# Nanobody variants against the minor capsid protein

The target, the minor capsid protein: MRYNKRVSFSKETKGSYNPKTSKYDVKEQVYNEVPCNISPLSPQRTNLEYGDVTKDINVIRLNGYFEPQVTHAYIKGVKHIITKRIDYEHDTVFYAEEVK

The starting nanobody, numbered sequentially rather than by an antibody scheme: EVQLVESGGGVVQPGGSLRLSCAASGFTISDNEMYWYRQAAGIERELIASIYSEGFQSYVKSVKGRFTISRDNSENTMYLQMNSLRAEDTGLYYCAKLKSKTGIISSNFDDDYYYWGQGTLVTVSS

Here is the predicted structure of the unmutated complex.
């Protein structure tokens, strides 16, 4: 398997409450330029996993275990929400759906 | 002013080890994503290892298990320990820092996104 592509991840979390705006601030931790393999989930697998063949899911395979917790992935600058994470013995795989 | 100064390159036999250093000034290494790249003659620069502000490390397949990225925050210095060196590891090794502290990078490589050191030459030959 080739890991010649790059993905950037972010972890977005709720920060402190801001009484001036009556909203929670957003905290973000970023991990740029992570080596990976990226491929689309087949329509058959998409229907099996999500019950909807029309979903566009990218399977992001990392070359090793990815300890950080992350919520979003960026592929060629396009924001994706991470919908599933699988940790195998020696690597991590993310399933990510484009945020439209 | 941001400066990165690599050192520790040299000539080594196959199977040997080297430790590269990247001394940083003008910023704090532990607050930044830091990278090692290498460049063999006639080839584009290749990302080989990364260290992130919270300490997570990432490696490309060709060096994983042989190279270790690390840092010493008290010395503001990043290191690359290279073990089991091979002829294909020959090249000019650069440390790099993203110009933006918090930005998302949309493309895999653009020299203008990074500050670079001058490089340190590693030659693996018998």
């Amino acid at each position: 398997m080739r890991y010649n592509k790059r993905v950037s991840f972010s972890k977005e979390t709720k920060g402190s409450y801001n009484p001036k705006t009556s909203k929670y601030d957003v905290k973000e931790q970023v991990y740029n330029e992570v080596p990976c393999n990226i491929s689309p989930l087949s329509p058959q697998r998409t229907n099996l996993e999500y019950g909807d063949v029309t979903k566009d899911i990218n399977v992001i395979r990392l070359n090793g275990y990815f300890e950080p917790q992350v919520t979003h992935a960026y592929i060629k600058g396009v924001k994706h929400i991470i919908t599933k994470r699988i940790d195998y013995e020696h690597d991590t795989v993310f399933y990510a759906e484009e945020v439209k | 002013e941001v400066q990165l100064v690599e050192s520790g390159g040299g000539v080594v036999q196959p199977g040997g080890s080297l430790r590269l250093s990247c001394a940083a000034s003008g910023f704090t290494i532990s607050d930044n994503e830091m990278y090692w790249y290498r460049q063999a003659a006639g080839i584009e620069r290749e990302l080989i290892a990364s260290i992130y502000s919270e300490g997570f490390q990432s490696y490309v397949k060709s060096v994983k298990g042989r190279f270790t990225i690390s840092r010493d925050n008290s010395e503001n210095t990043m290191y690359l320990q290279m073990n089991s060196l091979r002829a294909e590891d020959t090249g000019l090794y650069y440390c790099a820092k993203l110009k933006s502290k918090t930005g998302i990078i949309s493309s895999n490589f653009d020299d203008d996104y990074y500050y670079w050191g001058q490089g340190t030459l590693v030659t693996v030959s018998s």

All structures and binding effects described here were computed, and none was measured.

## 1. Positions 35 and 104

The starting nanobody, which had no reliable predicted pose, received two changes: Y to F at position 35 in CDR1 and I to V at position 104 in CDR3. Predicted binding was stronger, and this mutant became the incumbent, the design on which further changes were made.

F35 packed against target E33, and V104 against target V30 and Y74. Removing a hydroxyl and a methyl group may have eased the fit, but this comparison could not divide the credit.

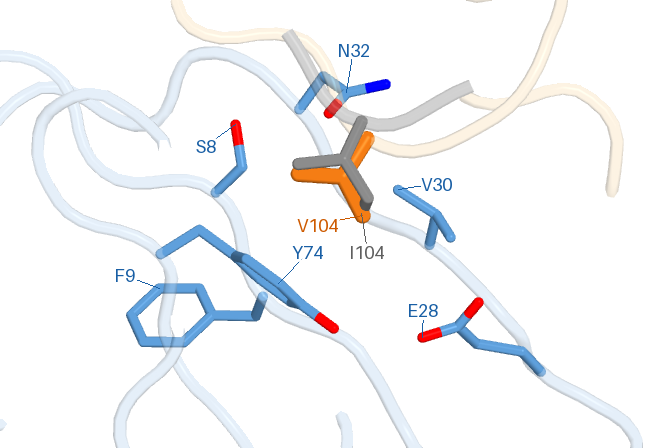
I to V at position 104, with the old side chain in gray, the new one in orange, and target residues including V30 and Y74 in blue. Each close-up shows one of several predicted models, with close polar atoms joined by dashes; the text follows the consensus of the predictions, so the two can differ.

## 2. Positions 52 and 104

This mutant combined Y to F at position 52 in CDR2 with V to T at position 104. Y52 had packed against target Y31 and hydrogen-bonded to the backbone of target N32, while V104 lay against target V30 and Y74.

Predicted affinity fell sharply, and no dependable pose emerged. Phenylalanine lacks tyrosine's hydroxyl, and threonine brings a polar group to a hydrophobic contact, so either could have been responsible.

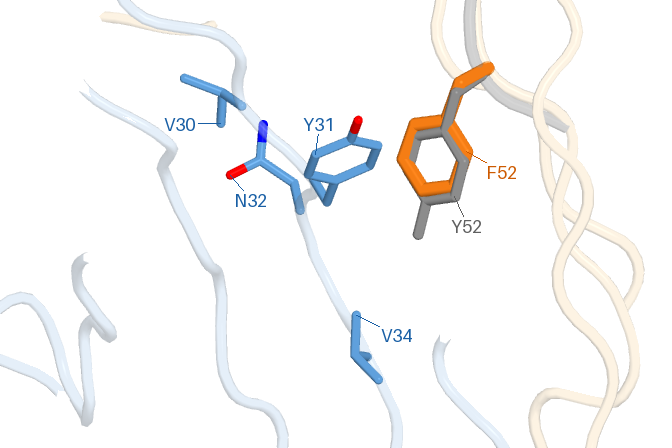
Y to F at position 52, overlaid on the incumbent's pose near target Y31 and N32.

## 3. Positions 54 and 107

The changes were E to M at position 54 in CDR2 and S to L at position 107 in CDR3. E54 had hydrogen-bonded to target Q29, and S107 to target E33 through both backbone and side chain.

The pair was computed to be highly unfavorable, leaving the nanobody's placement uncertain. Both changes put hydrophobic side chains where polar ones had made hydrogen bonds, a plausible cause.

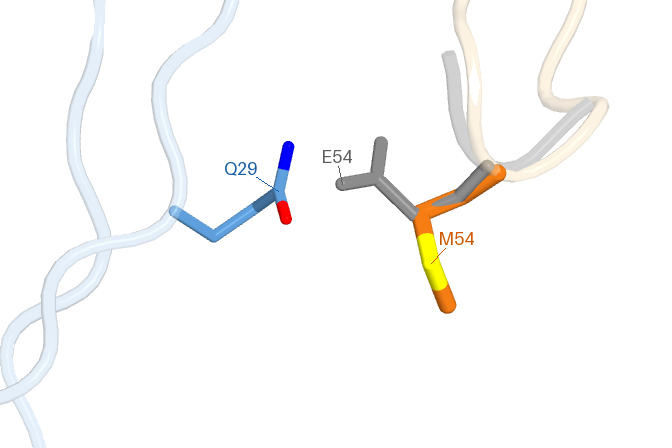
E to M at position 54, overlaid on the incumbent's pose beside target Q29.

## 4. Positions 98 and 107

Within CDR3, L to M at position 98 accompanied S to D at position 107. L98 had rested against target N32 and E33, the latter also being the hydrogen-bond partner of S107.

These changes were predicted to diminish binding greatly, and gave no trustworthy complex. Aspartate may have been repelled by the like charge of target E33, although the more flexible methionine could also have contributed.

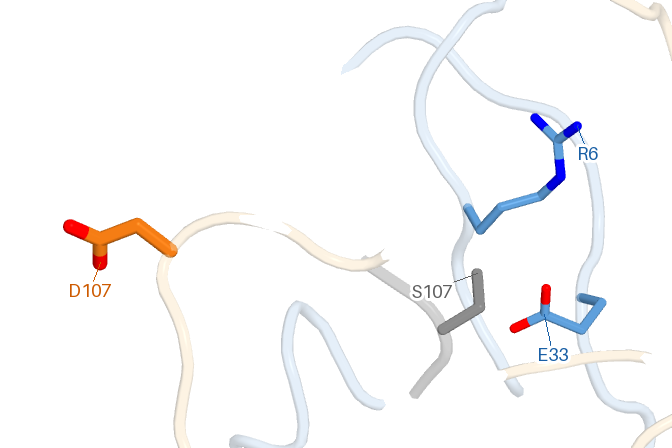
S to D at position 107, overlaid on the incumbent's pose near target R6 and E33.

## 5. Position 104

A single change, V to I at position 104, restored the starting residue where valine had touched target V30 and Y74. Predicted binding was weaker, so the incumbent kept valine.

I104 touched the same residues. Elsewhere, binder L47 gained packing against target R6, but binder K61 lost its salt bridge to target D91 and binder S106 its hydrogen bond to the backbone of target G77. The extra bulk may have shifted the nanobody. This mutant differed from the start only by F35, which therefore seemed sufficient for a defined pose.

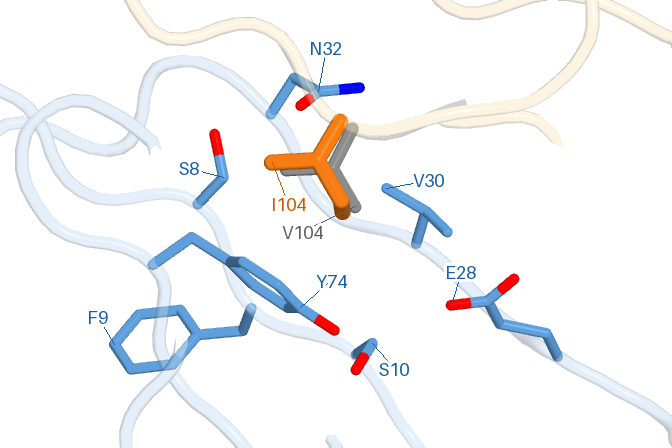
V to I at position 104, with target S8, V30, N32 and Y74.

## 6. Positions 98 and 108

Next came L to V at position 98 with N to S at position 108, both in CDR3. L98 had packed against target N32 and E33, whereas N108 only grazed target K76.

Predicted affinity fell steeply, with no reliable pose. The shorter valine perhaps failed to reach leucine's partners, but an effect of serine on the loop could not be excluded.

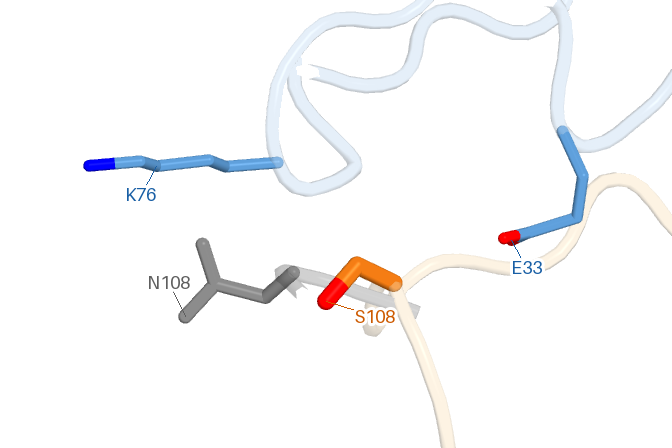
N to S at position 108, with target E33 and K76.

## 7. Position 107

The change S to T at position 107 added a methyl group to a residue that had hydrogen-bonded to target E33. It was predicted to destabilize the complex severely, and the nanobody could not be placed with confidence.

Threonine retains a hydroxyl, so hydrogen-bonding ability alone was apparently insufficient. A tight space, or a loop conformation suited to serine, would also fit the earlier leucine and aspartate mutants.

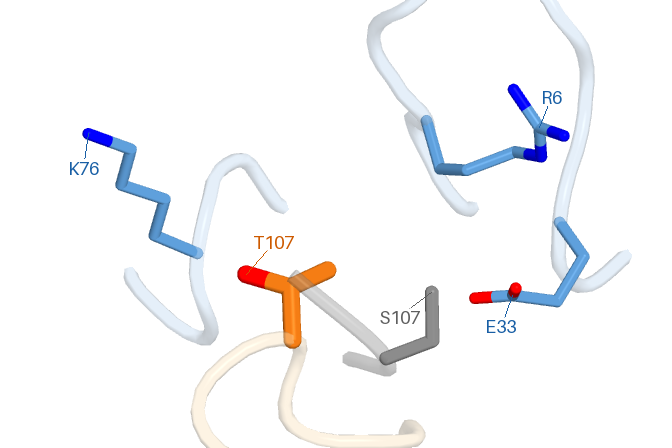
S to T at position 107, overlaid on the incumbent's pose near target R6, E33 and K76.

## 8. Positions 56 and 109

This mutant carried F to I at position 56 in CDR2 and F to Q at position 109 in CDR3. F56 had contacted target Y31, F66 and P68, and F109 had lain along target N4, K5 and R6.

Predicted binding was weaker, and the pose was uncertain. Both changes removed an aromatic ring, so lost packing at either site was a possible explanation.

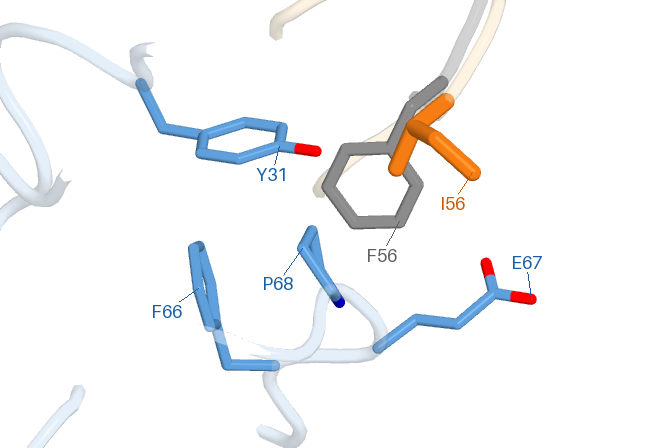
F to I at position 56, with target Y31, F66 and P68.

## 9. Positions 52 and 104

Here Y to F at position 52 was paired with V to I at position 104. Y52 had engaged target Y31 and the N32 backbone, and V104 had touched target V30 and Y74.

The combination was computed to be very unfavorable and yielded no credible pose. Isoleucine alone had cost less in mutant 5, suggesting that the missing tyrosine hydroxyl added to the damage.

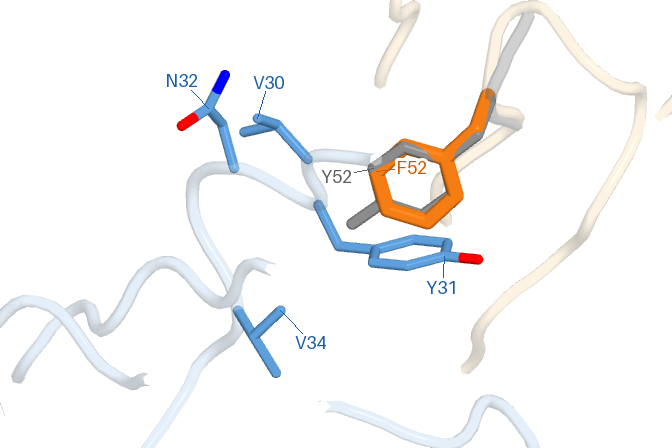
Y to F at position 52, overlaid on the incumbent's pose near target V30, Y31 and N32.

## 10. Positions 56 and 104

The changes were F to V at position 56 and V to I at position 104. F56 had packed against target Y31, F66 and P68, and V104 against target V30 and Y74. Predicted affinity rose, and both changes passed into the new incumbent.

V56 kept contact with target Y31 and P68 but not F66. I104 kept valine's partners, while binder S106 lost its hydrogen bond to the backbone of target G77. Only position 56 distinguished this design from mutant 5, which pointed to V56 as the helpful change. The contacts did not explain why.

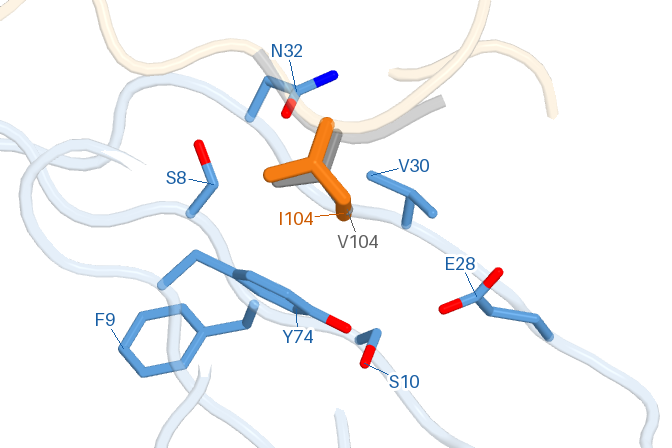
V to I at position 104, with target S8, V30, N32 and Y74.

## 11. Positions 52 and 109

On the new incumbent, Y to F at position 52 joined F to G at position 109. Y52 had retained its contacts with target Y31 and N32, and F109 had packed against target N4.

Predicted binding was far weaker, without a well-defined pose. Besides the loss of the hydroxyl at 52, glycine removed a packing side chain and may have loosened CDR3.

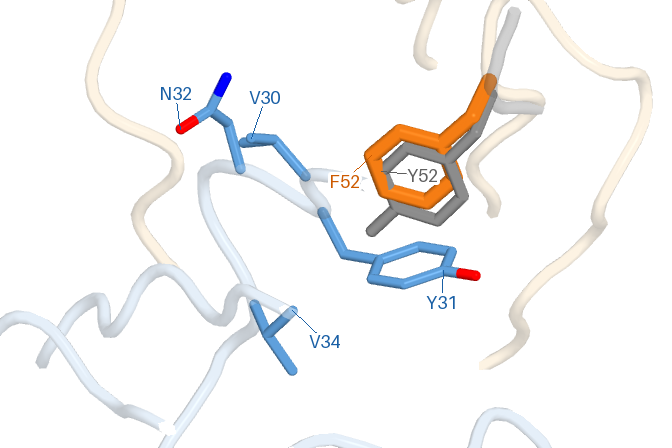
Y to F at position 52, overlaid on the incumbent's pose near target Y31, N32 and V34.

## 12. Position 52

The sole change was Y to L at position 52, where tyrosine had packed against target Y31 and hydrogen-bonded to the target N32 backbone. It was predicted to diminish binding greatly, and no convincing pose remained.

This mutant isolated the importance of position 52. Leucine has neither ring nor hydroxyl, so hydrophobic bulk alone probably could not do tyrosine's job.

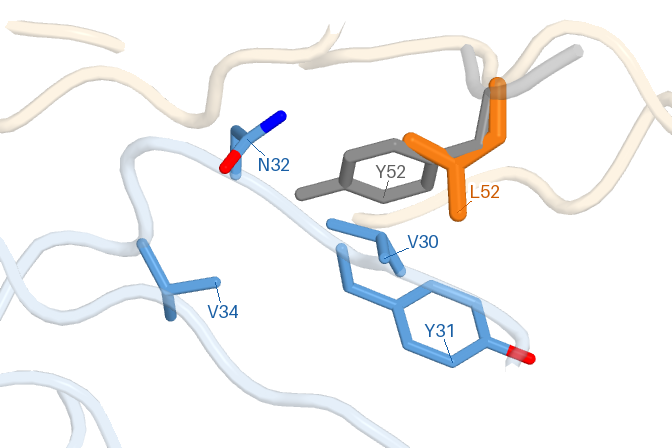
Y to L at position 52, overlaid on the incumbent's pose near target Y31 and N32.

## 13. Positions 104 and 108

In CDR3, I to T at position 104 came with N to R at position 108. I104 had contacted target V30 and Y74, while N108 had only brushed target K5, R6 and K76.

Predicted affinity fell a long way, and the binding geometry was unresolved. Threonine may have weakened hydrophobic packing, and arginine may have been repelled by its positively charged target neighbors.

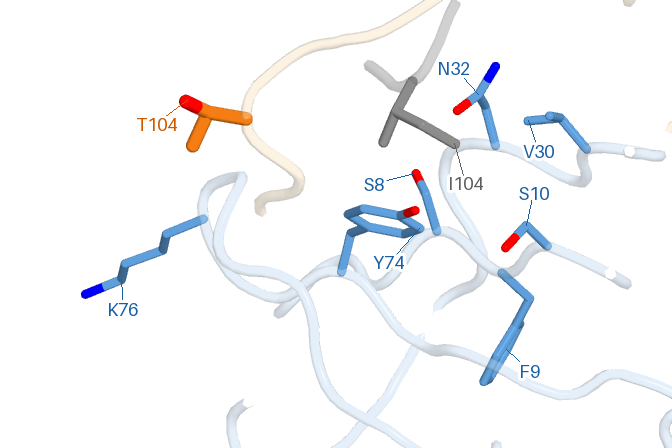
I to T at position 104, overlaid on the incumbent's pose near target V30, Y74 and K76.

## 14. Positions 52 and 108

This mutant had Y to F at position 52 and N to P at position 108. Y52 had engaged target Y31 and N32, and N108 had made glancing contact with target K5, R6 and K76.

Together they were predicted to destabilize the complex greatly, leaving no reliable pose. The absent hydroxyl was again a suspect, although proline could also have distorted the CDR3 backbone.

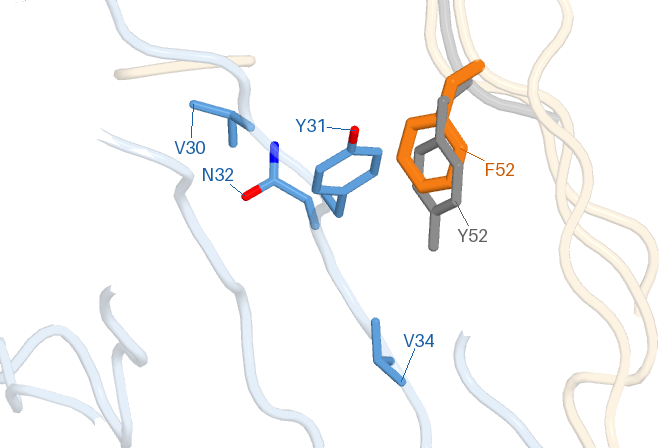
Y to F at position 52, overlaid on the incumbent's pose beside target V30, Y31 and N32.

## 15. Positions 52 and 108

Two acidic residues were introduced by Y to E at position 52 and N to D at position 108. Y52 had contacted target Y31 and the N32 backbone, with N108 at the fringe of target K5, R6 and K76.

The result was computed to be strongly unfavorable, and placement was uncertain. Aspartate might suit those basic neighbors, but any benefit was probably outweighed by exchanging the tyrosine ring for a charged side chain.

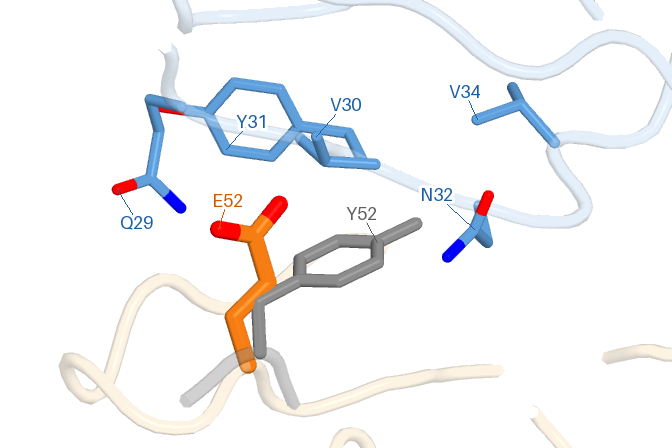
Y to E at position 52, overlaid on the incumbent's pose near target Q29, Y31 and N32.

## 16. Position 104

The change I to T at position 104 was now made alone, at the contact with target V30 and Y74. Predicted binding was much weaker, and no dependable pose was found.

Threonine resembles valine in shape, and both valine and isoleucine had supported defined complexes. Polarity was therefore the likelier problem, consistent with mutants 2 and 13.

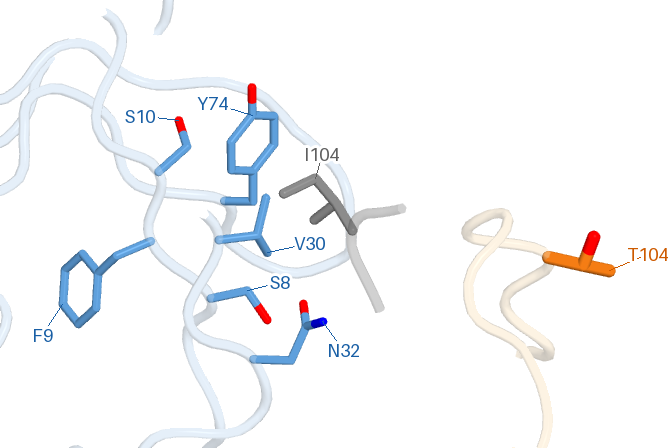
I to T at position 104, overlaid on the incumbent's pose near target V30, N32 and Y74.

## 17. Positions 33 and 52

The changes were E to T at position 33 in CDR1 and Y to M at position 52. Binder E33 had packed against target N32 and hydrogen-bonded to its side chain and backbone. Y52 had bonded to that backbone too, while resting on target Y31.

Predicted affinity fell drastically, with no secure pose. Both changes probably disrupted the hydrogen bonding around target N32, though their shares could not be separated.

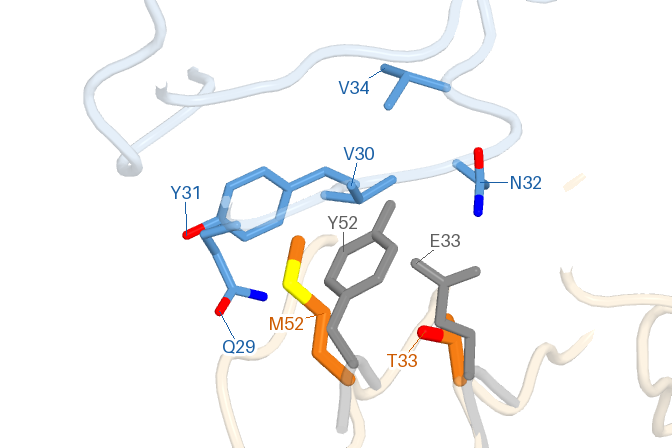
Y to M at position 52 and E to T at position 33, overlaid on the incumbent's pose near target Y31 and N32.

## 18. Position 114

The change Y to P at position 114 in CDR3 replaced a residue that had packed against and hydrogen-bonded to target E33. Predicted binding was essentially unchanged, and the incumbent stayed.

P114 hardly reached target E33. Binder Y37 and G103 lost hydrogen bonds to target R6 and N32, respectively, and binder I104 lost contact with target V30. In exchange, the I104 backbone hydrogen-bonded to target N32, and binder L47 and I105 packed against target E33 and S8, respectively. These gains may have offset the losses.

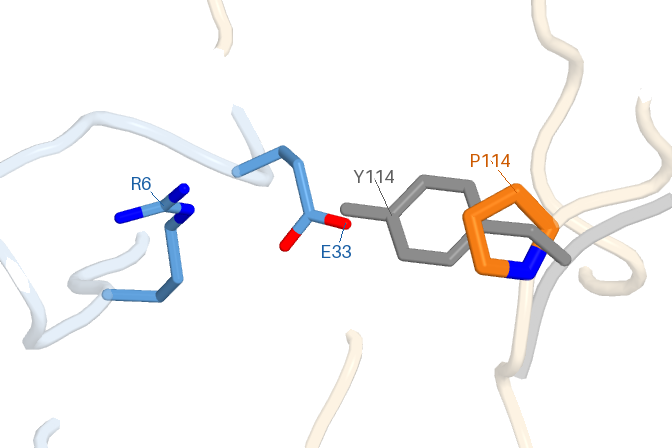
Y to P at position 114, with target R6 and E33.

## 19. Position 58

This mutant carried S to F at position 58 in CDR2, where serine had only skimmed target F66. The change was predicted to boost binding greatly, and the mutant became the incumbent.

F58 packed against target V34, P35, G64, Y65 and F66. Binder Y52 gained packing against target N32, while binder E54 lost packing against target Q29 and binder K61 lost a hydrogen bond to target Y3. The ring probably covered a largely nonpolar patch that serine was too small to use, more than repaying those losses.

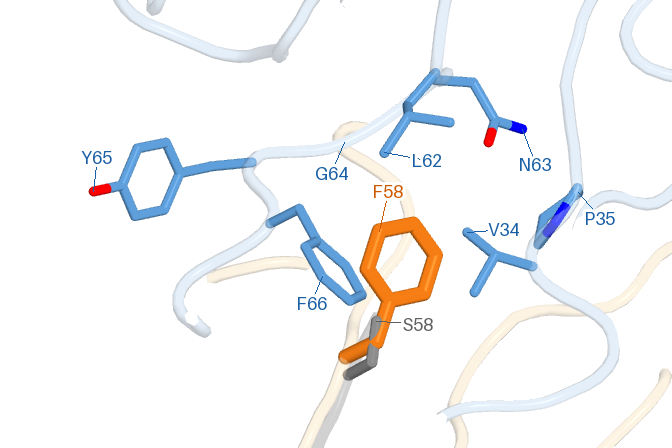
S to F at position 58, with target V34, P35, G64, Y65 and F66.

## The resulting design and the target's preferences

Mutant 19 was the best design overall: EVQLVESGGGVVQPGGSLRLSCAASGFTISDNEMFWYRQAAGIERELIASIYSEGVQFYVKSVKGRFTISRDNSENTMYLQMNSLRAEDTGLYYCAKLKSKTGIISSNFDDDYYYWGQGTLVTVSS

Its predicted binding was far stronger than the start's, with a confidently modelled interface. It carried Y to F at position 35, F to V at position 56 and S to F at position 58, while position 104 had returned to isoleucine.

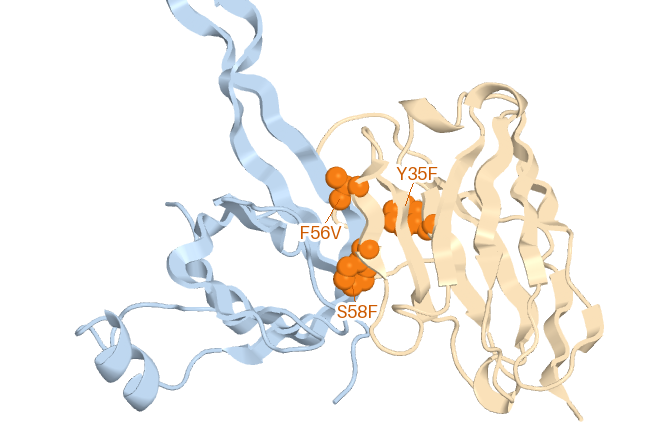
The whole final complex, with the target in pale blue, the binder in pale orange, and side chains that differ from the start as orange spheres.

The predictions favored hydrogen bonds centered on the target strand carrying N32 and E33. Binder E33, Y52 and the CDR3 backbone engaged target N32, while binder S107 and Y114 engaged target E33, with binder F35 and L98 packed against it. Tyrosine at 52 and the small serine at 107 were preferred in every comparison, whereas Y114 could give way to proline.

Around this polar center, the predictions favored hydrophobic side chains sized to each site: an aromatic ring at 58, valine over phenylalanine at 56, and valine or isoleucine at 104. They argued against a polar residue at 104, a larger one at 107, and replacing Y52. Changes at binder positions 33, 54, 98, 108 and 109 appeared only in pairs computed to be unfavorable, so their individual requirements remained uncertain.